Q: The target is bleomycin resistance protein: MRPAARAREGWVNAPDESPDLGALPRGTRRQREHRHGRAAEKADTMTTPSTDHAKRLAKLLREDLAAGGFDIPHSLALELVAHQLGTRDWNVLAAALRKNISRYEISPGVPVLRVMSMTHALPFYVGYLGFRLDWEHRFEPGTPAYAQVSRSQAVLHLSEHHGDGSPNGVVWLPVADVAALQRELHARPDAPMRPGIERDAPGGPTLEVIDPYGNVLRFAQAGSD

The starting binder is a nanobody: QVQLQESGGGLVQAGGSLRLSCAASGNTISTWWVGWYRQAPGKEREFVAGIYKDNTLYADSVKGRFTISRDNAKNTVYLQMNSLKPEDTAVYYCAATDVRRGLMYWGQGTQVTVSS

Folding the sequences together gives this model.
């Protein structure tokens, strides 16, 4: 458990990153099916990021039960915490939590897109595309801005700084339901465009939008079959 | 979490020079937005100079006289102040903004006094 960070006074108060950028897809070879799912029940809860945290939960459980007149062994408290977190025993939970620590893990990328004016870019990304503004930085009014915007698991940086991004940047963004996204964008008041769906695009049906600065966002519905 | 400590302030005669340092601890600030700000008595805090990657920015009042730089090996940002004027008298603050979270951290400030 991490206490919610109280935002410091600044440009934009940003919580801890909303999308989980630390997970990599676990592509295994096709010969290894997940027939062992009984032991692989996920300890993938948002409340227990480490073994130390799980041990603290077990200690609190013991203390709360003791206050109610029930004295249990510490080992049983660990097993109960593991069970509540979706694993069959403590050894499975502890192993899964240790595996989440890898110095070589690469998080999903955060594209940096060049924009010329945040005053015009934010209505496109926030107002039209439904991103939220997570934070914005300027040294002072009139200096180049830099912002983070996000929607669901997608995180983008928008930069007015010279040297950030590339002209005509392209971002490929998987979506679950591209037709639903299309209906949403078509329904926006004063929509700047009415994108179609290119059903024969590589990687699946794709909806493409172009921002005011030539950056291309390709929303693709992968795995439609 | 980051802690910033300014140093290098003091009393100097007009036309003189000082170099301010902003040393960071608790995290590396090499990719952060780091700026110097100043507040004179009875005035609002104002921007002096900023650095982000290879980009530097200066307030018009200090262009040509002040230079911001950094030494990533020492996790420190500097403000070289030349041709100082009495109008430069202020408390100088370092601020660093975390590029991942957008959180700004401030130092405690260092006094610069320029006598005529």
């Amino acid at each position: 458990m991490r206490p919610a960070a109280r935002a410091r006074e600044g440009w934009v108060n940003a919580p801890d990153e909303s999308p989980d950028l630390g997970a990599l897809p676990r592509g295994t070879r096709r010969q290894r099916e997940h027939r062992h799912g009984r032991a692989a029940e996920k300890a993938d809860t948002m409340t227990t990021p480490s073994t130390d945290h799980a041990k603290r939960l077990a200690k609190l459980l013991r203390e709360d039960l003791a206050a109610g007149g029930f004295d249990i062994p510490h080992s049983l408290a660990l097993e109960l915490v593991a069970h509540q977190l979706g694993t069959r025993d403590w050894n499975v939970l502890a192993a899964a939590l240790r595996k989440n620590i890898s110095r070589y893990e690469i998080s999903p990328g955060v594209p940096v897109l060049r924009v010329m004016s945040m005053t015009h870019a934010l209505p496109f990304y926030v107002g039209y595309l439904g991103f939220r503004l997570d934070w914005e930085h300027r040294f002072e009014p009139g200096t180049p801005a830099y912002a983070q915007v996000s929607r669901s698991q997608a995180v983008l940086h928008l930069s007015e700084h010279h040297g950030d991004g590339s002209p005509n940047g392209v971002v490929w963004l998987p979506v679950a339901d591209v037709a639903a996204l299309q209906r949403e964008l078509h329904a926006r008041p004063d929509a700047p465009m009415r994108p179609g769906i290119e059903r024969d695009a590589p990687g699946g049906p794709t909806l493409e939008v172009i921002d005011p600065y030539g950056n291309v966002l390709r929303f693709a519905q992968a795995g439609s079959d | 979490q980051v802690q910033l400590q300014e140093s290098g302030g003091g009393l100097v005669q007009a036309g003189g020079s000082l170099r301010l340092s902003c040393a960071a601890s608790g995290n590396t600030i090499s990719t952060w937005w780091v700026g110097w700000y100043r507040q004179a008595p009875g005035k609002e805090r104002e921007f002096v100079a900023g650095i982000y990657k290879d980009n530097t920015l200066y307030a018009d009042s200090v262009k040509g006289r002040f230079t911001i730089s950094r030494d990533n090996a020492k996790n420190t940002v500097y403000l070289q102040m030349n041709s100082l004027k009495p109008e430069d008298t202020a408390v100088y603050y370092c601020a660093a903004t975390d590029v991942r979270r957008g959180l700004m951290y401030w130092g405690q400030g260092t006094q610069v006094t320029v006598s005529s």

Where do they meet?

A: The target offers aromatic strand residues W135, H137 and Y146, beside loops carrying F139 and H161 to D164. Binder W33 lies against all three and F139, while T97 meets target H137. Binder F47 and L57 also rest on F139, and Y37 hydrogen-bonds to its backbone. In CDR2, Y52, K53 and N55 hold the target's H161 loop.

Numbering is sequential along each chain, rather than by an antibody scheme. All structures and binding changes here are computed, not measured.

Q: Each step mutates the parent, the best binder so far. Is V99W bad news for binding?

A: Yes, very bad news in the prediction. V99 in CDR3 only grazes target W135 and H157, and the variant has no reliable pose. Tryptophan may be too bulky in these surroundings.

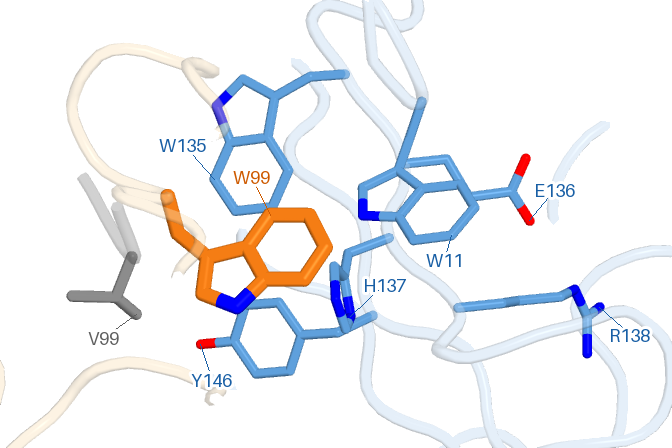
V99W laid onto the parent's pose near target W135, H137 and Y146, with the old side chain gray, the new orange and target residues blue. In every panel, a dashed line is a polar contact in that particular model; the text follows the consensus of the predictions, so the two can differ.

Q: Does W33S impair binding?

A: No, it improves predicted binding, and this becomes the parent. CDR1 trades broad aromatic packing for a hydrogen bond to target H137. The pose shifts and binder V99 settles against target Y146, so removing the large ring may let CDR3 sit better.

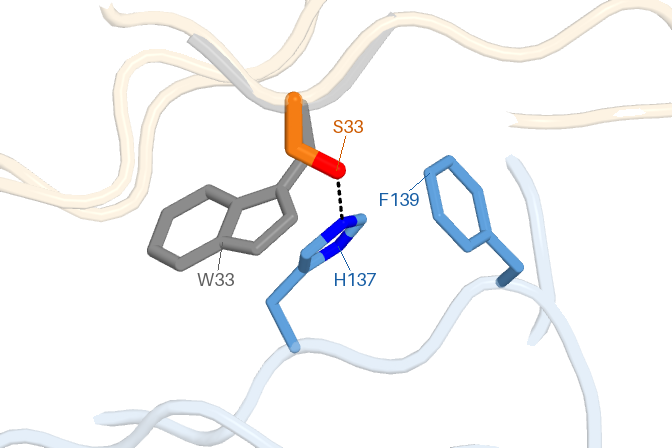
W33S near target H137 and F139, with the old binder laid onto the new pose.

Q: Is G50S/Y52L a stronger binder than the parent?

A: No, it is predicted to be much weaker, with no dependable pose. In CDR2, G50 skims target F139, while Y52 lies against H161 and D164 and hydrogen-bonds to D164. Leucine cannot make that bond, and serine may crowd F139. Either could be responsible.

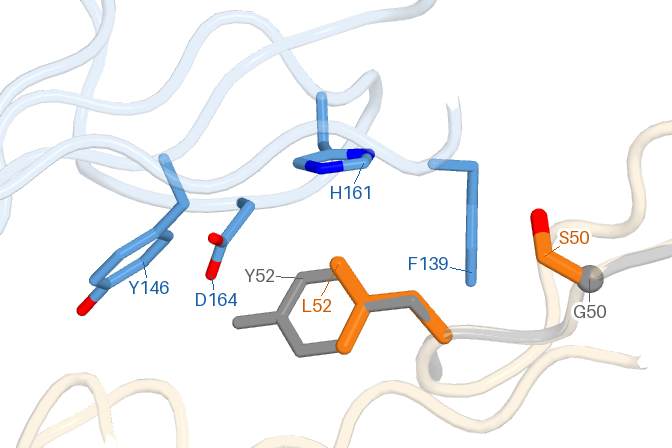
G50S/Y52L laid onto the parent's pose near target F139, H161 and D164.

Q: Is binding lost with S33W/T97Y?

A: Yes, modelled binding declines sharply, and the placement becomes uncertain. Binder S33 and CDR3's T97 both contact target H137, so two large rings plausibly overfill the space around it.

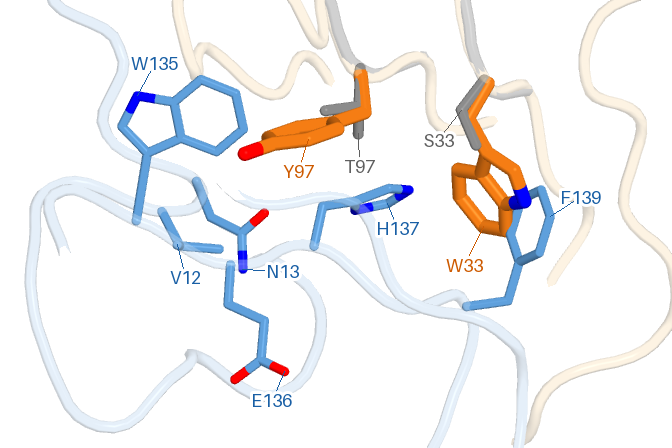
S33W/T97Y laid onto the parent's pose near target W135, H137 and F139.

Q: Claim: G102L/M104I binds better than the parent. Agree or disagree?

A: Disagree; it is expected to bind far worse. In CDR3, L102 packs against target V12 and W135, which glycine only brushed. Position 104 swaps faint contact with target N13 and H137 for faint contact with A5, and the pose shifts. These contacts do not explain the drop.

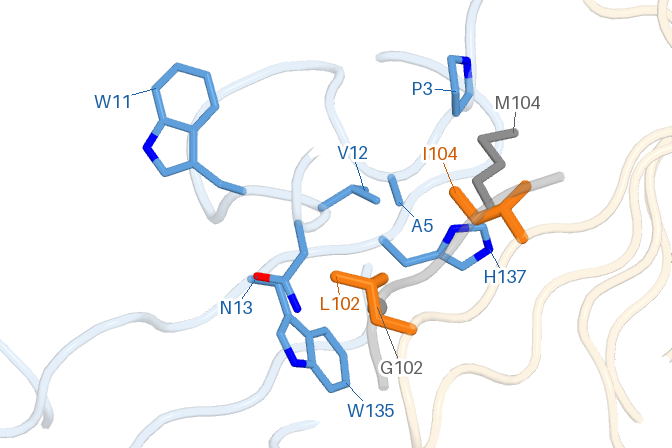
G102L/M104I near target A5, V12, N13, W135 and H137.

Q: Will the target be bound less tightly after G50N/R101F?

A: Yes, much less tightly by prediction, with no trustworthy pose. Asparagine adds a side chain beside target F139, while phenylalanine removes a CDR3 charge near target W135. Crowding at position 50 would fit both substitutions there, but neither comes alone.

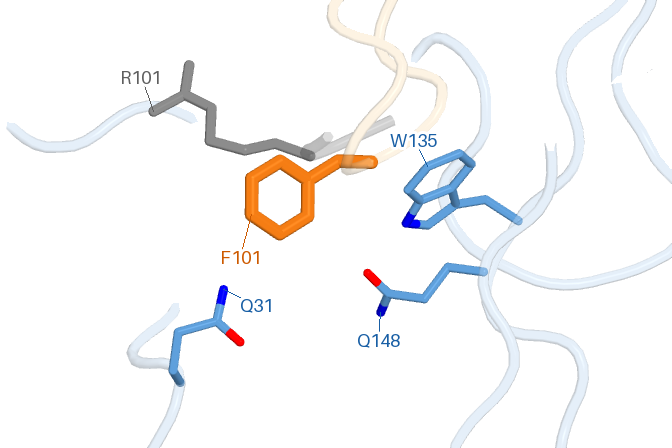
R101F laid onto the parent's pose near target Q31, W135 and Q148.

Q: Is R101M bad news for binding?

A: Neither good nor bad, as computed, so the parent stays. The pose shifts, but methionine grazes target W135 just as arginine does. The charge appears dispensable.

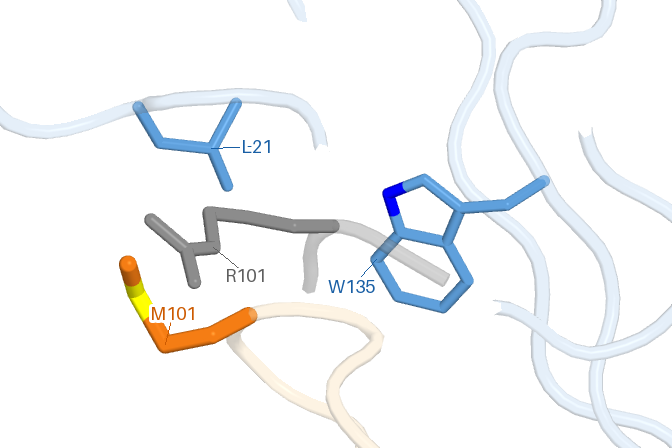
R101M near target L21 and W135.

Q: Does V34M/G102F impair binding?

A: Yes, predicted binding is badly impaired, and no convincing pose emerges. V34 in CDR1 lightly touches target F139, as G102 does V12 and W135. Both mutations add bulk, and losing glycine may also restrict how CDR3 bends.

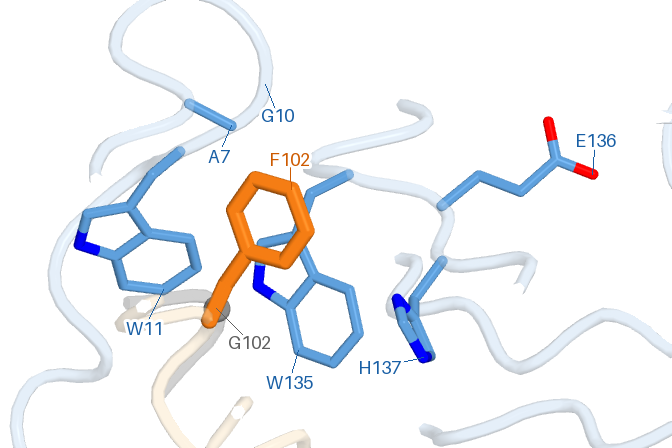
G102F near target W11, W135 and H137.

Q: Is R100S a stronger binder than the parent?

A: No, it is modelled as equivalent and is not kept. Either side chain at this CDR3 position only skims target W135, Q148 and H157. The pose shifts and binder R101 gains a backbone hydrogen bond to W135, without evident benefit.

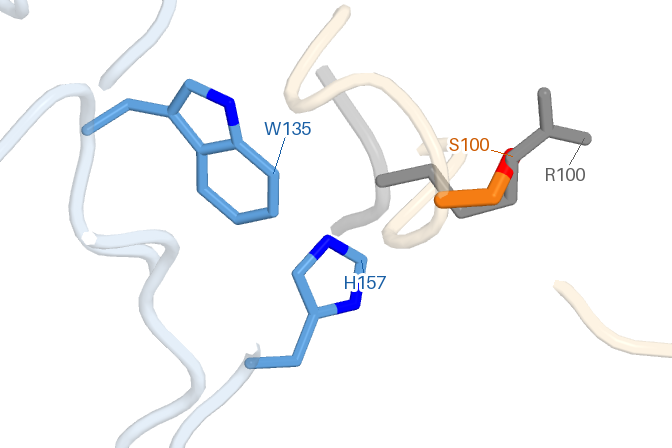
R100S near target W135 and H157.

Q: Is binding lost with S33R/Y52M?

A: Yes, computed binding falls steeply. R33 hydrogen-bonds to target H137, H161 and the P144 backbone, and also lies against F139 and Y146. M52 still meets target H161 but loses D164. The pose is different, so arginine's extra contacts may come at the expense of the overall fit, or the lost D164 bond may matter more.

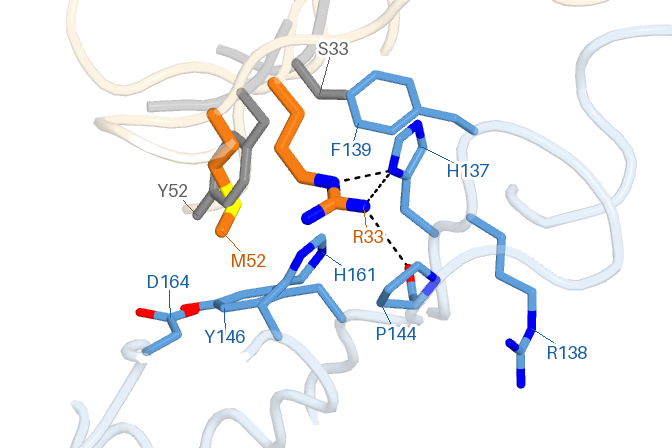
S33R/Y52M near target H137, P144, H161 and D164.

Q: Claim: G35F/R100Y binds better than the parent. Agree or disagree?

A: Disagree; the prediction is far worse, with no settled pose. G35 in CDR1 sits just beside target F139, where a ring may not fit. Position 100, near target W135, tolerates serine, but that does not clear the larger tyrosine.

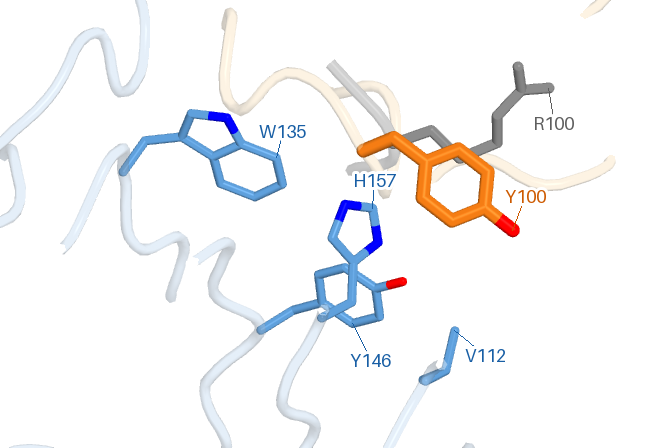
R100Y laid onto the parent's pose near target W135, Y146 and H157.

Q: Will the target be bound less tightly after V99Y/L103I?

A: No, more tightly by prediction, and this becomes the parent. Where V99 meets only target Y146, Y99 nestles against W135, H137 and Y146 and hydrogen-bonds to H137. I103 brushes target W11 and V12, where leucine had no lasting contact. As the pose shifts, binder T97 gains a hydrogen bond to H137 and S33 loses its own.

Tyrosine's ring and hydroxyl seem suited to this aromatic, partly polar patch, though I103 may contribute. The earlier tryptophan at 99 is larger and had to share the patch with binder W33.

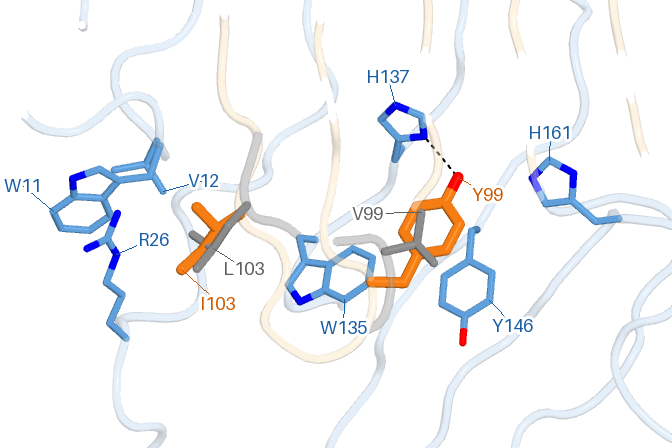
V99Y/L103I near target W11, V12, W135, H137 and Y146.

Q: Is N55S bad news for binding?

A: Neither good nor bad in the model, so N55 stays. CDR2 loses its hydrogen bond to the target's H162 backbone, the pose shifts, and serine finds no stable partner. That bond seems to add little.

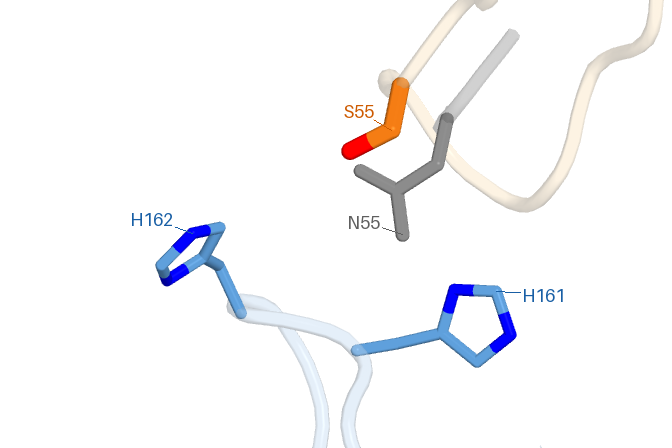
N55S near target H161 and H162.

Q: Does Y52H/G102L impair binding?

A: Yes, binding is predicted to suffer greatly. H52 keeps tyrosine's contacts, including the hydrogen bond to target D164, and adds Y146. L102 turns a slight touch on target W135 into packing against W135 and H137. The pose is different, and the contacts alone do not explain the loss.

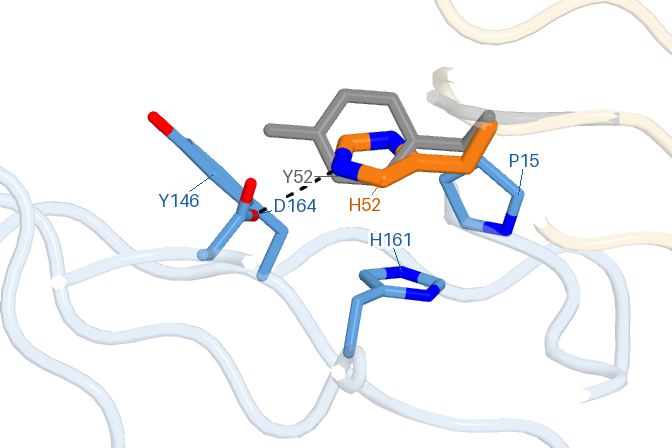
Y52H near target Y146, H161 and D164, with the old binder laid onto the new pose.

Q: Which design comes out best?

A: The one carrying W33S/V99Y/L103I, predicted to bind far better than the start, with a confidently modelled interface: QVQLQESGGGLVQAGGSLRLSCAASGNTISTWSVGWYRQAPGKEREFVAGIYKDNTLYADSVKGRFTISRDNAKNTVYLQMNSLKPEDTAVYYCAATDYRRGIMYWGQGTQVTVSS

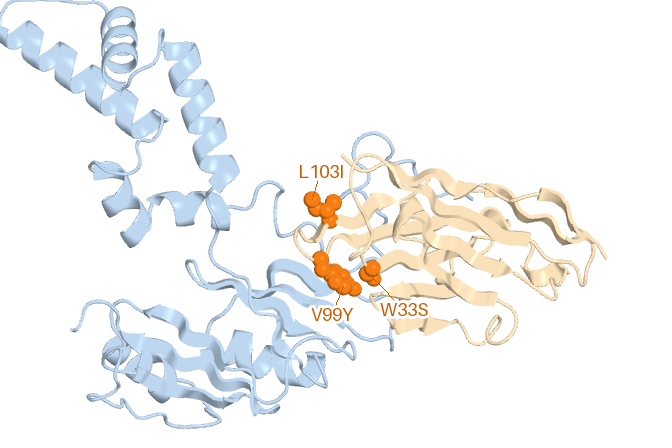
The final complex, target pale blue and binder pale orange, with the W33S/V99Y/L103I side chains as orange spheres.

Q: What does this target want from a binder?

A: The predictions favor tyrosine at binder position 99 against target W135, H137 and Y146, with T97 also hydrogen-bonding to H137 and a small residue at 33. They retain binder F47 and L57 as hydrophobic partners for target F139, and Y37 bonding to its backbone. At target D164, binder Y52 supplies a ring and hydrogen bond, and K53 a salt bridge. Binder positions 55, 100 and 101 each tolerate the single substitution tried.

The predictions disfavor tryptophan at 33, and at 99 in the starting design. Every variant replacing binder Y52, G35, G50 or G102 also fares far worse, though always with a second mutation. Keeping those residues is the cautious choice, since extra contacts alone do not ensure better predicted binding.